Editing a nanobody against a bacterial CBS domain protein

The target is a CBS domain-containing protein from Gammaproteobacteria.

Target sequence: MITNPQTAADIMTSDVISVRPTTTIAQARALMNTHSIRHLPVVDEGDRFVGVVTQKAMLAEILRITDQFGIQGVASQTEQRPVSEILGKDVETIQPQLSLVEAGKFFLECKHGSLPVLEDGRLVGILTSADFVKLSVALLERA

Starting nanobody, numbered sequentially along the chain: EVQLVESGGGLVQAGGSLRLSCVASGISRRMDLAAWYRQPPGNERDWVATILNRAIFYADSVKGRFTVSRDNAKNTLYLQMNSLEPEDTATYYCWDVSRGIWGQGTLVTVSS

Computed backbone of the complex, before any changes:
């Protein structure tokens, strides 16, 4: 029981929705819509982290498909193309023990809205700037 | 559509215990930010406790006597209330903060 959260592990989402590199763009888009998320971690068979699919990258690819195949071709192309084609591999990640101060500074300085949390290369959670907003609400309710 | 239903309230003697439940229906994911509030008769709602994933925060007036726990398999948030005092008499509400949804409340009456 944690009454004074200090690390990423204390407030991160540990039940992370993730996909495989072979997951189609259509499937990933549906997951993002259903769960109202904008970043999908991609893991292999052993839950090893391999990258992130962002909503921005997905929309950019859909625009490219539209330019190449027309709008009527978008459904068929997105149903066949895997997320590995639009995977962000150069993604900053953190350990569960990283302090919330350091994580907060990262979000203030960096352009990304999420930090995959890894333990020995395995995805164990995700920390987002929204988690800091939620923490602020919880702390303010105590006042 | 998400609905919250509190239960477990009732009449109890001072010094006694009660366990309140808040069952969430219609959700595919757990309540990651949730709270217990209480409204004493004739007064405003007071904050009791908040849970944010693994972190739990308590009001000073209940710290050490009340315990929040969660059963994600049942989508249920619990409030174990021990060493109850007449001042704990109130309608207790569950609040899914992230979704902005309140339960209907369960009445706890502590007799002296």
């Amino acid at each position: 029981m944690i009454t004074n959260p200090q690390t990423a592990a204390d407030i991160m989402t540990s039940d992370v929705i993730s996909v495989r590199p072979t997951t189609t763009i259509a499937q990933a888009r549906a997951l993002m819509n259903t769960h109202s998320i904008r970043h999908l971690p991609v893991v292999d068979e052993g839950d090893r982290f391999v990258g992130v699919v962002t909503q921005k990258a997905m929309l950019a690819e859909i625009l490219r498909i539209t330019d190449q195949f027309g709008i009527q071709g978008v459904a068929s192309q997105t149903e066949q193309r895997p997320v590995s084609e639009i995977l962000g591999k150069d993604v900053e990640t953190i350990q569960p023990q990283l302090s919330l101060v350091e994580a907060g500074k990262f979000f203030l300085e960096c352009k990304h809205g999420s930090l995959p949390v890894l333990e020995d290369g395995r995805l164990v959670g995700i920390l987002t700037s929204a988690d800091f907003v939620k923490l602020s609400v919880a702390l303010l309710e105590r006042a | 559509e998400v609905q919250l239903v509190e239960s477990g309230g009732g009449l109890v003697q001072a010094g006694g215990s009660l366990r309140l439940s808040c069952v969430a229906s219609g959700i595919s994911r757990r309540m990651d930010l949730a709270a217990w509030y209480r409204q004493p008769p004739g007064n405003e709602r007071d904050w009791v406790a908040t849970i944010l994933n693994r972190a739990i925060f308590y009001a000073d007036s209940v710290k050490g006597r009340f315990t929040v726990s969660r059963d994600n398999a049942k989508n249920t948030l619990y409030l174990q209330m021990n060493s109850l005092e007449p001042e704990d008499t109130a309608t207790y509400y569950c609040w899914d903060v992230s979704r902005g949804i309140w339960g209907q409340g369960t009445l706890v009456t502590v007799s002296s």

Every structure and outcome here is a computational prediction, and none has been confirmed by experiment.

The first variant carries S98R, in the binder's CDR3, where the serine only grazes target Lys134. With this edit present, the binder's hold is predicted to loosen. No reliable pose emerges, perhaps because a long, positive side chain sits poorly beside a lysine. The starting design remains the parent sequence.

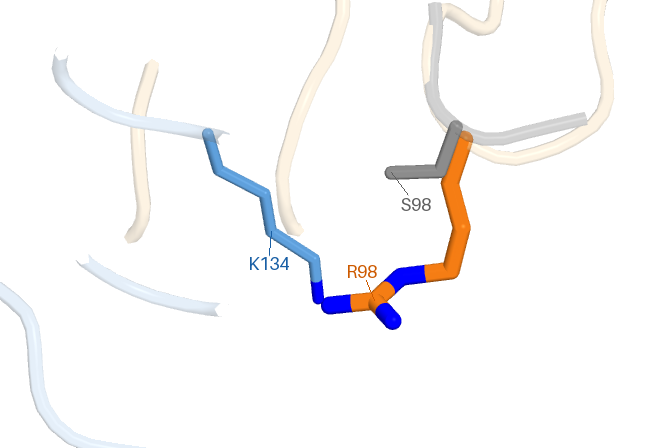
S98R near target Lys134, laid onto the parent's pose, with the old side chain gray, the new one orange and target residues blue. Each close-up shows one of several predicted models, with close polar atoms joined by dashes; only those that persist from model to model count as bonds in the text.

D32S replaces a CDR1 aspartate that forms a salt bridge with target Lys134. This variant is predicted to be a worse binder than the parent sequence. Its placement becomes uncertain, suggesting that the charge pair helps position the starting design. Asp32 stays.

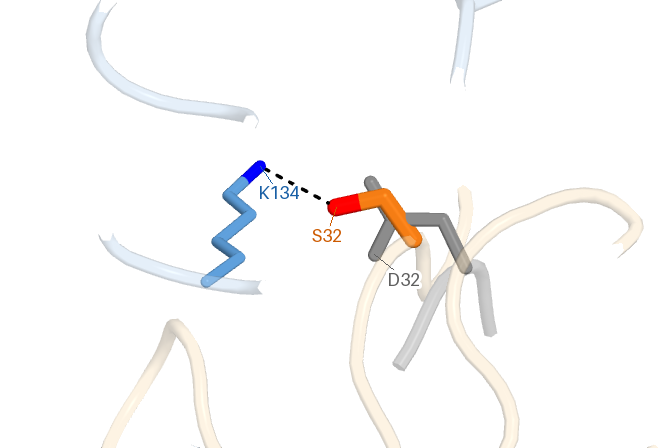
D32S with target Lys134.

L33F and Y58V come together. The binder's Leu33, in CDR1, rests against target Lys134 and Val137, while its Tyr58, in CDR2, lies on target Met1. Think of the pair as a large upgrade to predicted binding. Phe33 keeps the leucine's partners, and Val58 just brushes target Arg142. The binder's Asp32 loses its salt bridge, so that bond is evidently dispensable here, and its Thr50 lets go of target Ala138 and Glu141. An aromatic ring may cover the valine and the lysine's hydrocarbon stem better, but neither edit can be credited alone. This variant becomes the parent sequence.

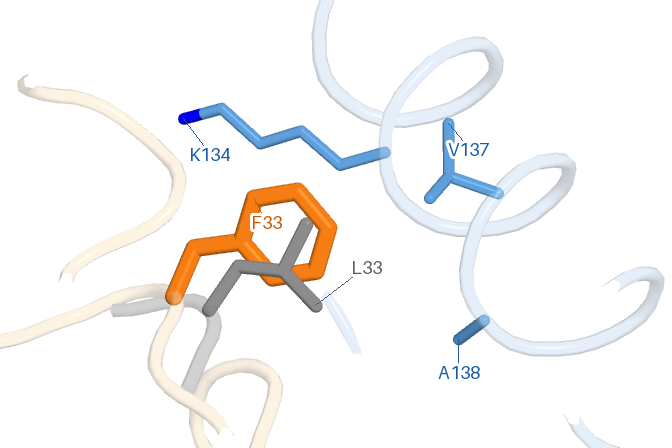
L33F with target Lys134, Val137 and Ala138.

I56V shortens a CDR2 residue that touches target Met1 and makes a backbone hydrogen bond with target Ile2. The predicted outcome is no real change in binding. Valine keeps both interactions, so the extra carbon seems to add little. The edit is not carried forward.

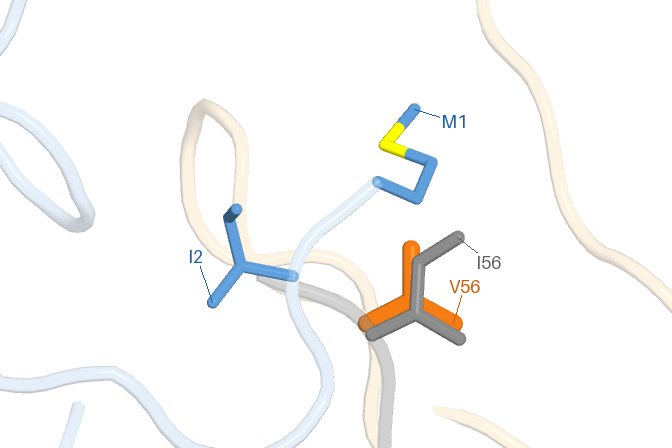
I56V with target Met1 and Ile2.

L52I rearranges a CDR2 side chain nestled against target Ile11, Lys134 and Leu135. In this variant, the modelled hold on the target is weaker. Ile52 no longer reaches target Leu135, and the binder's Phe33 slips off target Val137. New contacts elsewhere, including a salt bridge from binder Arg54 to target Asp10, do not compensate. Branching nearer the backbone probably suits this site less well, and Leu52 stays.

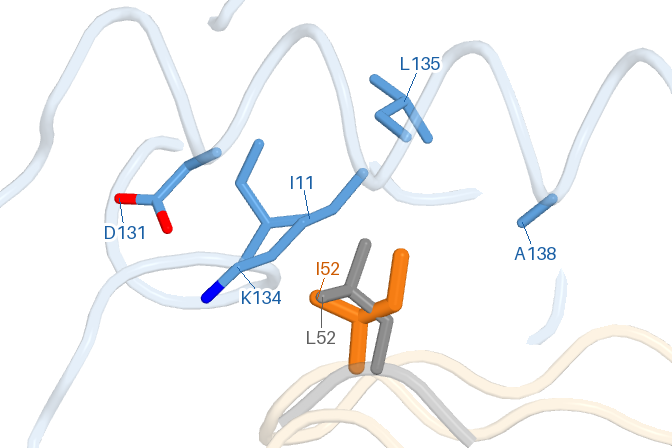
L52I with target Ile11, Asp131, Lys134, Leu135 and Ala138.

S98G removes the binder side chain that grazes target Lys134. With glycine in place, the binder's grip is expected to stay about the same. Gly98 has no lasting contact with the target, which suggests that the serine contributes little and that arginine introduced a problem of its own. The parent sequence is unchanged.

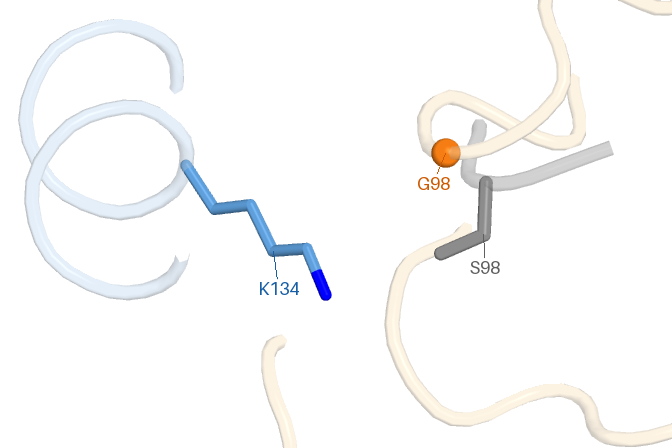
S98G with target Lys134.

F57L alters a CDR2 ring that, in the parent sequence, lies among target Pro5, Leu135, Ala138, Leu139 and Arg142. The variant is predicted to bind less well than its parent. Leu57 keeps the last three partners but misses Pro5 and Leu135, and the binder's Arg54 stops packing against target Ile2. Leucine is probably too small to span this largely nonpolar patch, so Phe57 is retained.

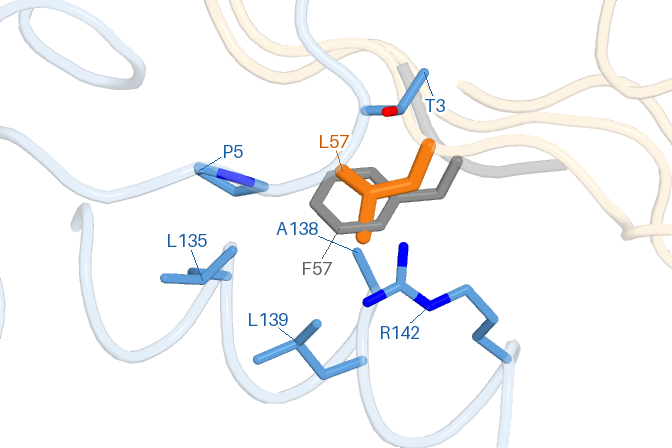
F57L with target Thr3, Pro5, Leu135, Ala138, Leu139 and Arg142.

L52D puts a carboxylate where the binder's leucine meets target Ile11, Lys134 and Leu135. Think of it as a severe downgrade to predicted binding. No convincing pose is found. Despite the nearby lysine, a charge pressed against two hydrophobic residues would likely shed water at too high a cost. The edit is dropped.

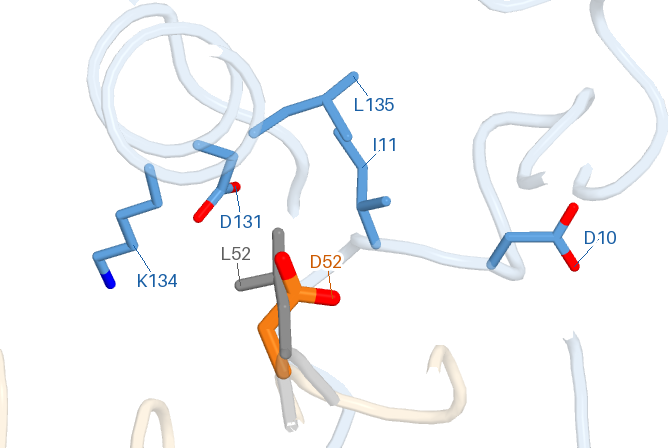
L52D laid onto the parent's pose, with target Asp10, Ile11, Asp131, Lys134 and Leu135.

F57Y adds a hydroxyl to the binder ring that reaches from target Pro5 to the helix bearing Leu135, Ala138, Leu139 and Arg142. The computed outcome is a large loss of binding. The variant has no dependable pose, possibly because the snug site leaves no room or partner for the hydroxyl. Phe57 stays.

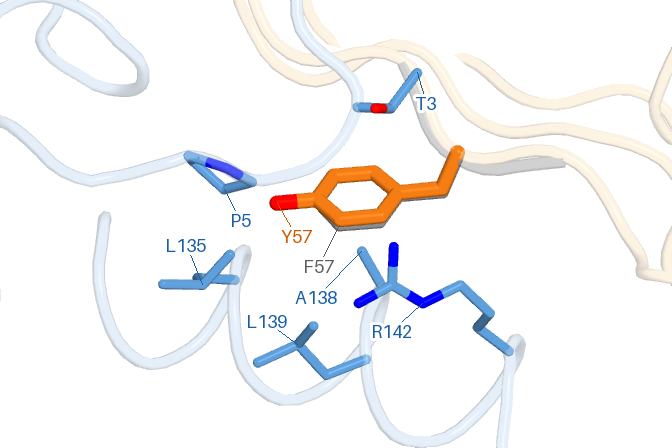
F57Y laid onto the parent's pose, with target Thr3, Pro5, Leu135, Ala138, Leu139 and Arg142.

R54M changes a CDR2 arginine that lies against target Ile2, Ala9 and Asp10 and makes backbone hydrogen bonds with Ile2 and Asp10. In this variant, the predicted hold is essentially unchanged. Met54 keeps the backbone bonds and the packing on Asp10, while binder Ile51 and Ile56 pick up target Met1 and Thr3, respectively. The positive charge appears unnecessary, but the parent sequence stands.

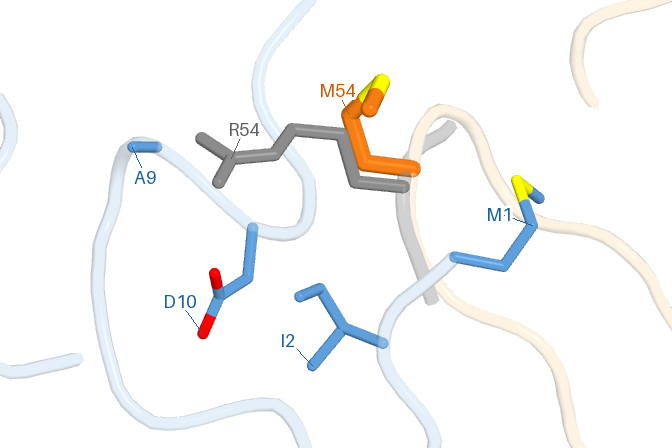
R54M with target Met1, Ile2, Ala9 and Asp10.

A55L and I56L change neighbours in CDR2. The alanine touches target Pro5, and the isoleucine touches target Met1 and bonds to the backbone of Ile2. With both edits present, the binder's hold is predicted to loosen sharply. Leu56 preserves the old interactions and Leu55 adds target Ile2 and Ile11, but binder Leu52 loses Ile11 and binder Phe57 loses Pro5. The bulkier residue at 55 may be crowding them out, although the two edits cannot be separated. Neither is kept.

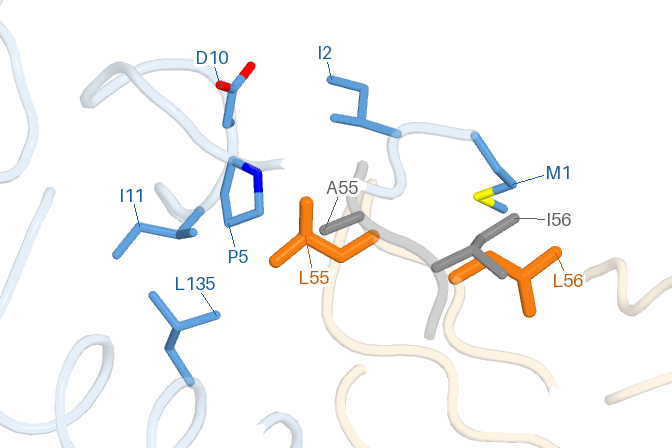
A55L and I56L with target Met1, Ile2, Pro5, Asp10, Ile11 and Leu135.

F33W enlarges the CDR1 ring resting on target Lys134 and Val137. This variant is expected to be a far worse binder than the parent sequence. It cannot be placed with confidence, plausibly because the indole is too big for the space. Phe33 remains.

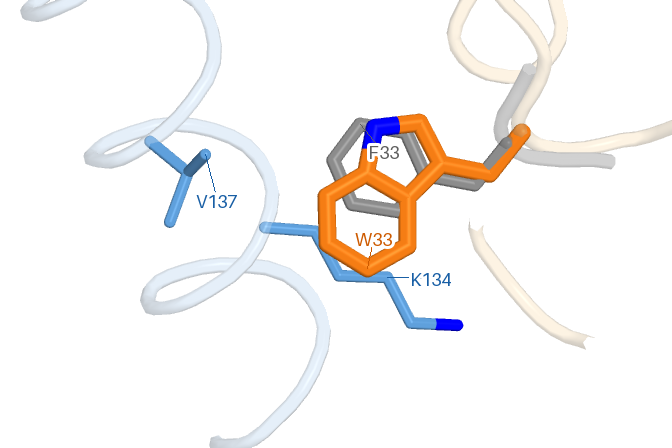
F33W with target Lys134 and Val137.

F57D swaps the binder ring on target Pro5, Leu135, Ala138, Leu139 and Arg142 for a small acid. Think of this as a downgrade to modelled binding. The pose shifts, with Asp57 touching target Thr3 and forming a salt bridge with Arg142. Binder Asp32 regains target Lys134 and binder Phe33 moves from target Val137 onto Ile11 and Leu135, while framework Tyr37 and Trp47 lose target Glu141. The new charge pairs apparently cannot replace the ring's packing, and the edit is discarded.

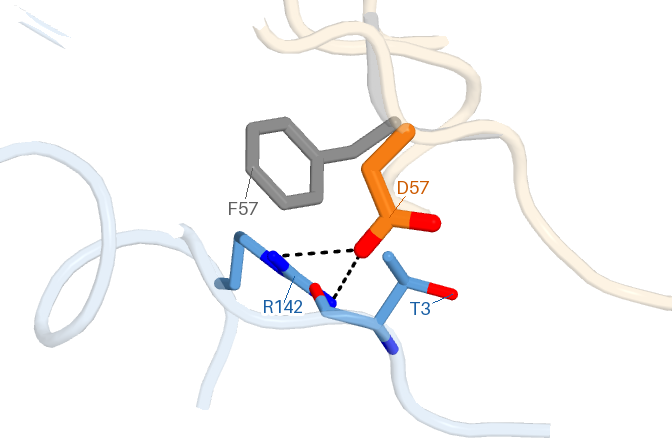
F57D with target Thr3 and Arg142, the old binder laid onto the new pose.

L52Y brings a phenol to the binder position contacting target Ile11, Lys134 and Leu135. The predicted outcome is a major loss of binding. No trustworthy pose remains. Together with isoleucine and aspartate, this points to a site selective for shape as well as hydrophobicity, so Leu52 is kept.

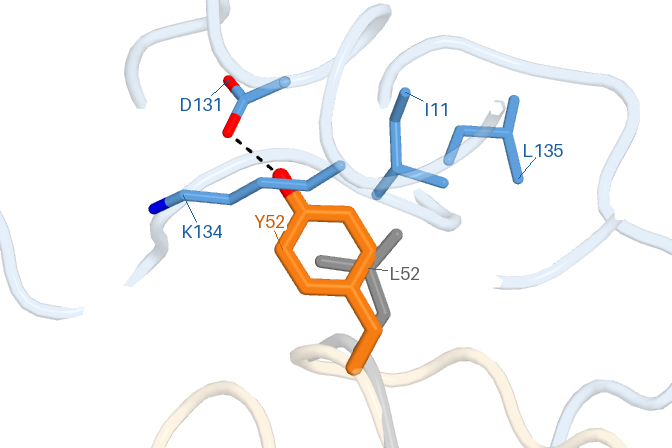
L52Y with target Ile11, Asp131, Lys134 and Leu135.

The next variant combines F33I and R54K. The binder's Phe33 covers target Lys134 and Val137, and its Arg54 lies along target Ile2, Ala9 and Asp10. Here the computed hold is much weaker. Ile33 loses Val137, and Lys54 keeps only the backbone bond to Asp10. Binder Asp32 and Thr50 recover their bonds to target Lys134 and Glu141, to no avail. Lost packing at either edited site could be responsible, and both edits are dropped.

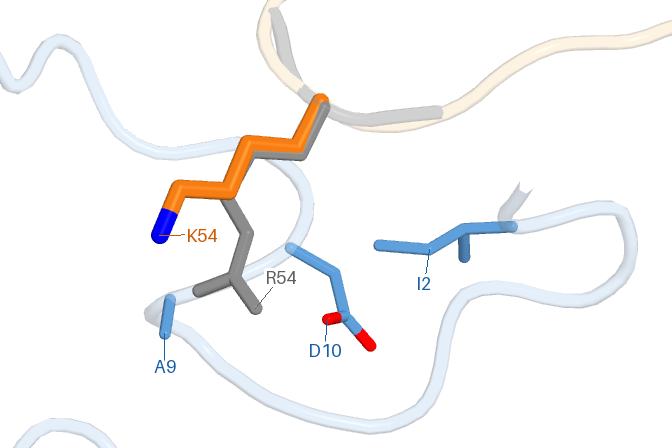
R54K with target Ile2, Ala9 and Asp10.

R54N places a short amide where the binder's arginine meets target Ile2, Ala9 and Asp10. With asparagine present, the hold is predicted to tighten. Asn54 keeps the backbone bond to target Ile2, touches Asp10, and hydrogen-bonds to Ser14 and the backbone of Ala9 and Met12. The binder's Asn53 gives up its own bond to Met12, while its Ile51, Ala55 and Ile56 gain target Met1, Ile2 and Thr3, respectively. A compact amide probably satisfies polar groups that arginine and methionine leave unused. This variant becomes the parent sequence.

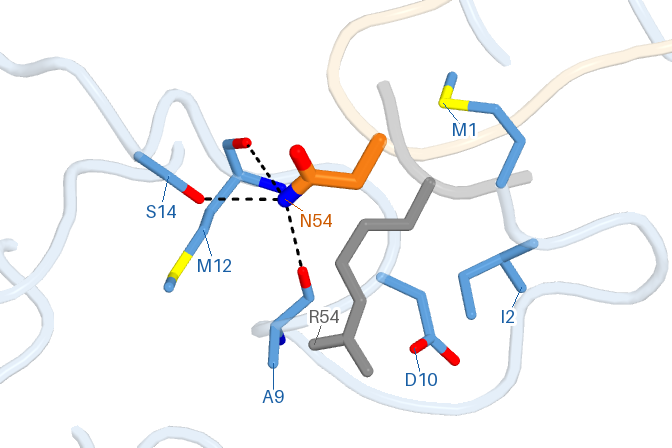
R54N with target Met1, Ile2, Ala9, Asp10, Met12 and Ser14.

F57Y now appears alongside R99K. The binder's Phe57 still spans target Pro5, Leu135, Ala138, Leu139 and Arg142, whereas its Arg99, in CDR3, has no persistent partner. The variant is predicted to bind far worse than the parent sequence. Again there is no reliable pose. Tyrosine did this by itself earlier, making it the likely cause and leaving the lysine's effect unknown. Neither edit is carried forward.

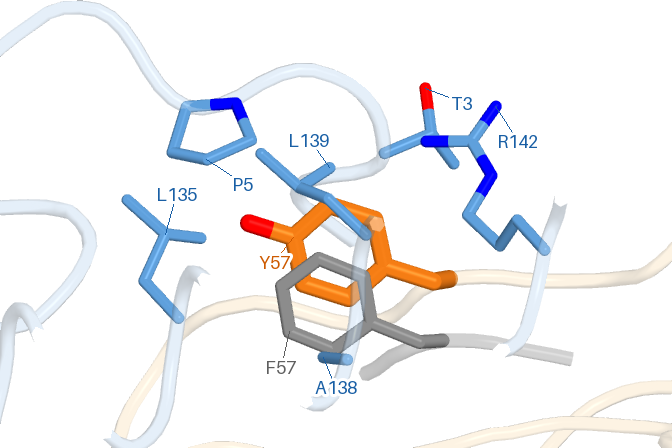
F57Y with target Thr3, Pro5, Leu135, Ala138, Leu139 and Arg142.

V97Y changes a CDR3 valine that makes no consistent contact with the target. Think of it as an upgrade to predicted binding. Tyr97 leans on target Val137 and hydrogen-bonds to Glu141. The longer side chain seems to bridge a gap, offering its ring to a nonpolar residue and its hydroxyl to a carboxylate. The edit is kept.

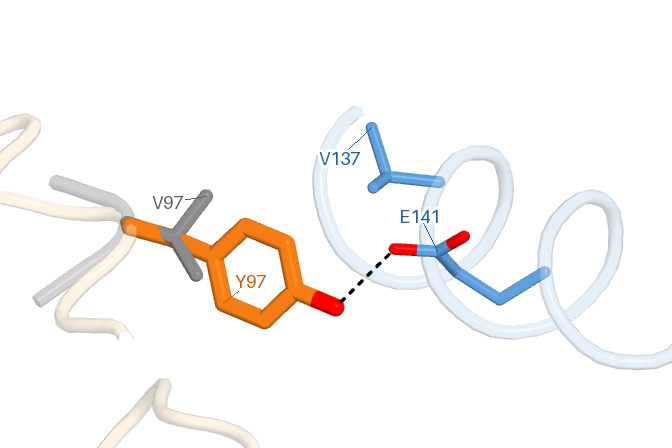
V97Y with target Val137 and Glu141.

That last variant is the best overall, carrying L33F, R54N, Y58V and V97Y. It is predicted to bind far better than the starting design, though its modelled interface is only moderately certain.

Final sequence: EVQLVESGGGLVQAGGSLRLSCVASGISRRMDFAAWYRQPPGNERDWVATILNNAIFVADSVKGRFTVSRDNAKNTLYLQMNSLEPEDTATYYCWDYSRGIWGQGTLVTVSS

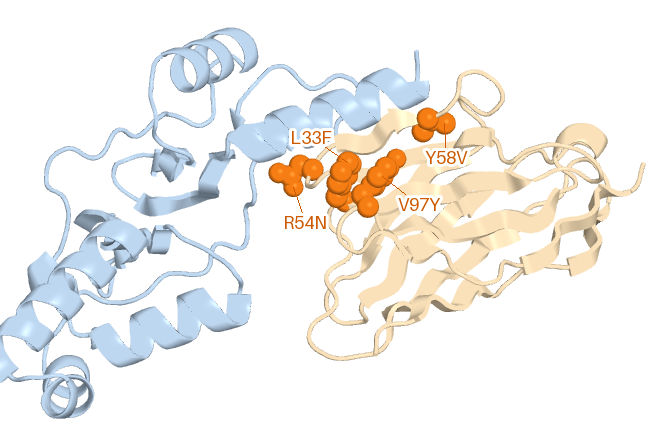
The final complex, with the target pale blue, the binder pale orange and side chains that differ from the start as orange spheres.

For this target, the predictions favor a binder whose CDR2 fits closely between the N-terminal segment and the C-terminal helix. They favor leucine at binder position 52 against target Ile11, Lys134 and Leu135, and phenylalanine at 57 across the patch from target Pro5 to Arg142. Position 54 does best with a short amide that hydrogen-bonds to the target's backbone and Ser14, while 56 accepts isoleucine or valine as it pairs with the backbone of target Ile2. Along the helix, the preferred design sets Phe33, which arrived together with Val58, on target Lys134 and Val137, and Tyr97 on target Val137 and Glu141. Its framework Tyr37 and Trp47 also meet target Glu141 and, for the tryptophan, Arg142, and its Arg30 pairs with target Asp15, though none of these three was edited.

The predictions argue against aspartate or tyrosine at binder positions 52 and 57, and even against the conservative L52I and F57L. They also disfavor tryptophan at 33, arginine at 98, leucines at 55 and 56 together, F33I combined with R54K, and, in the starting design at least, serine at 32. Above all, they favor preserving the close nonpolar fit and adding hydrogen bonds around it, since no variant that gains a salt bridge while losing that packing comes out ahead.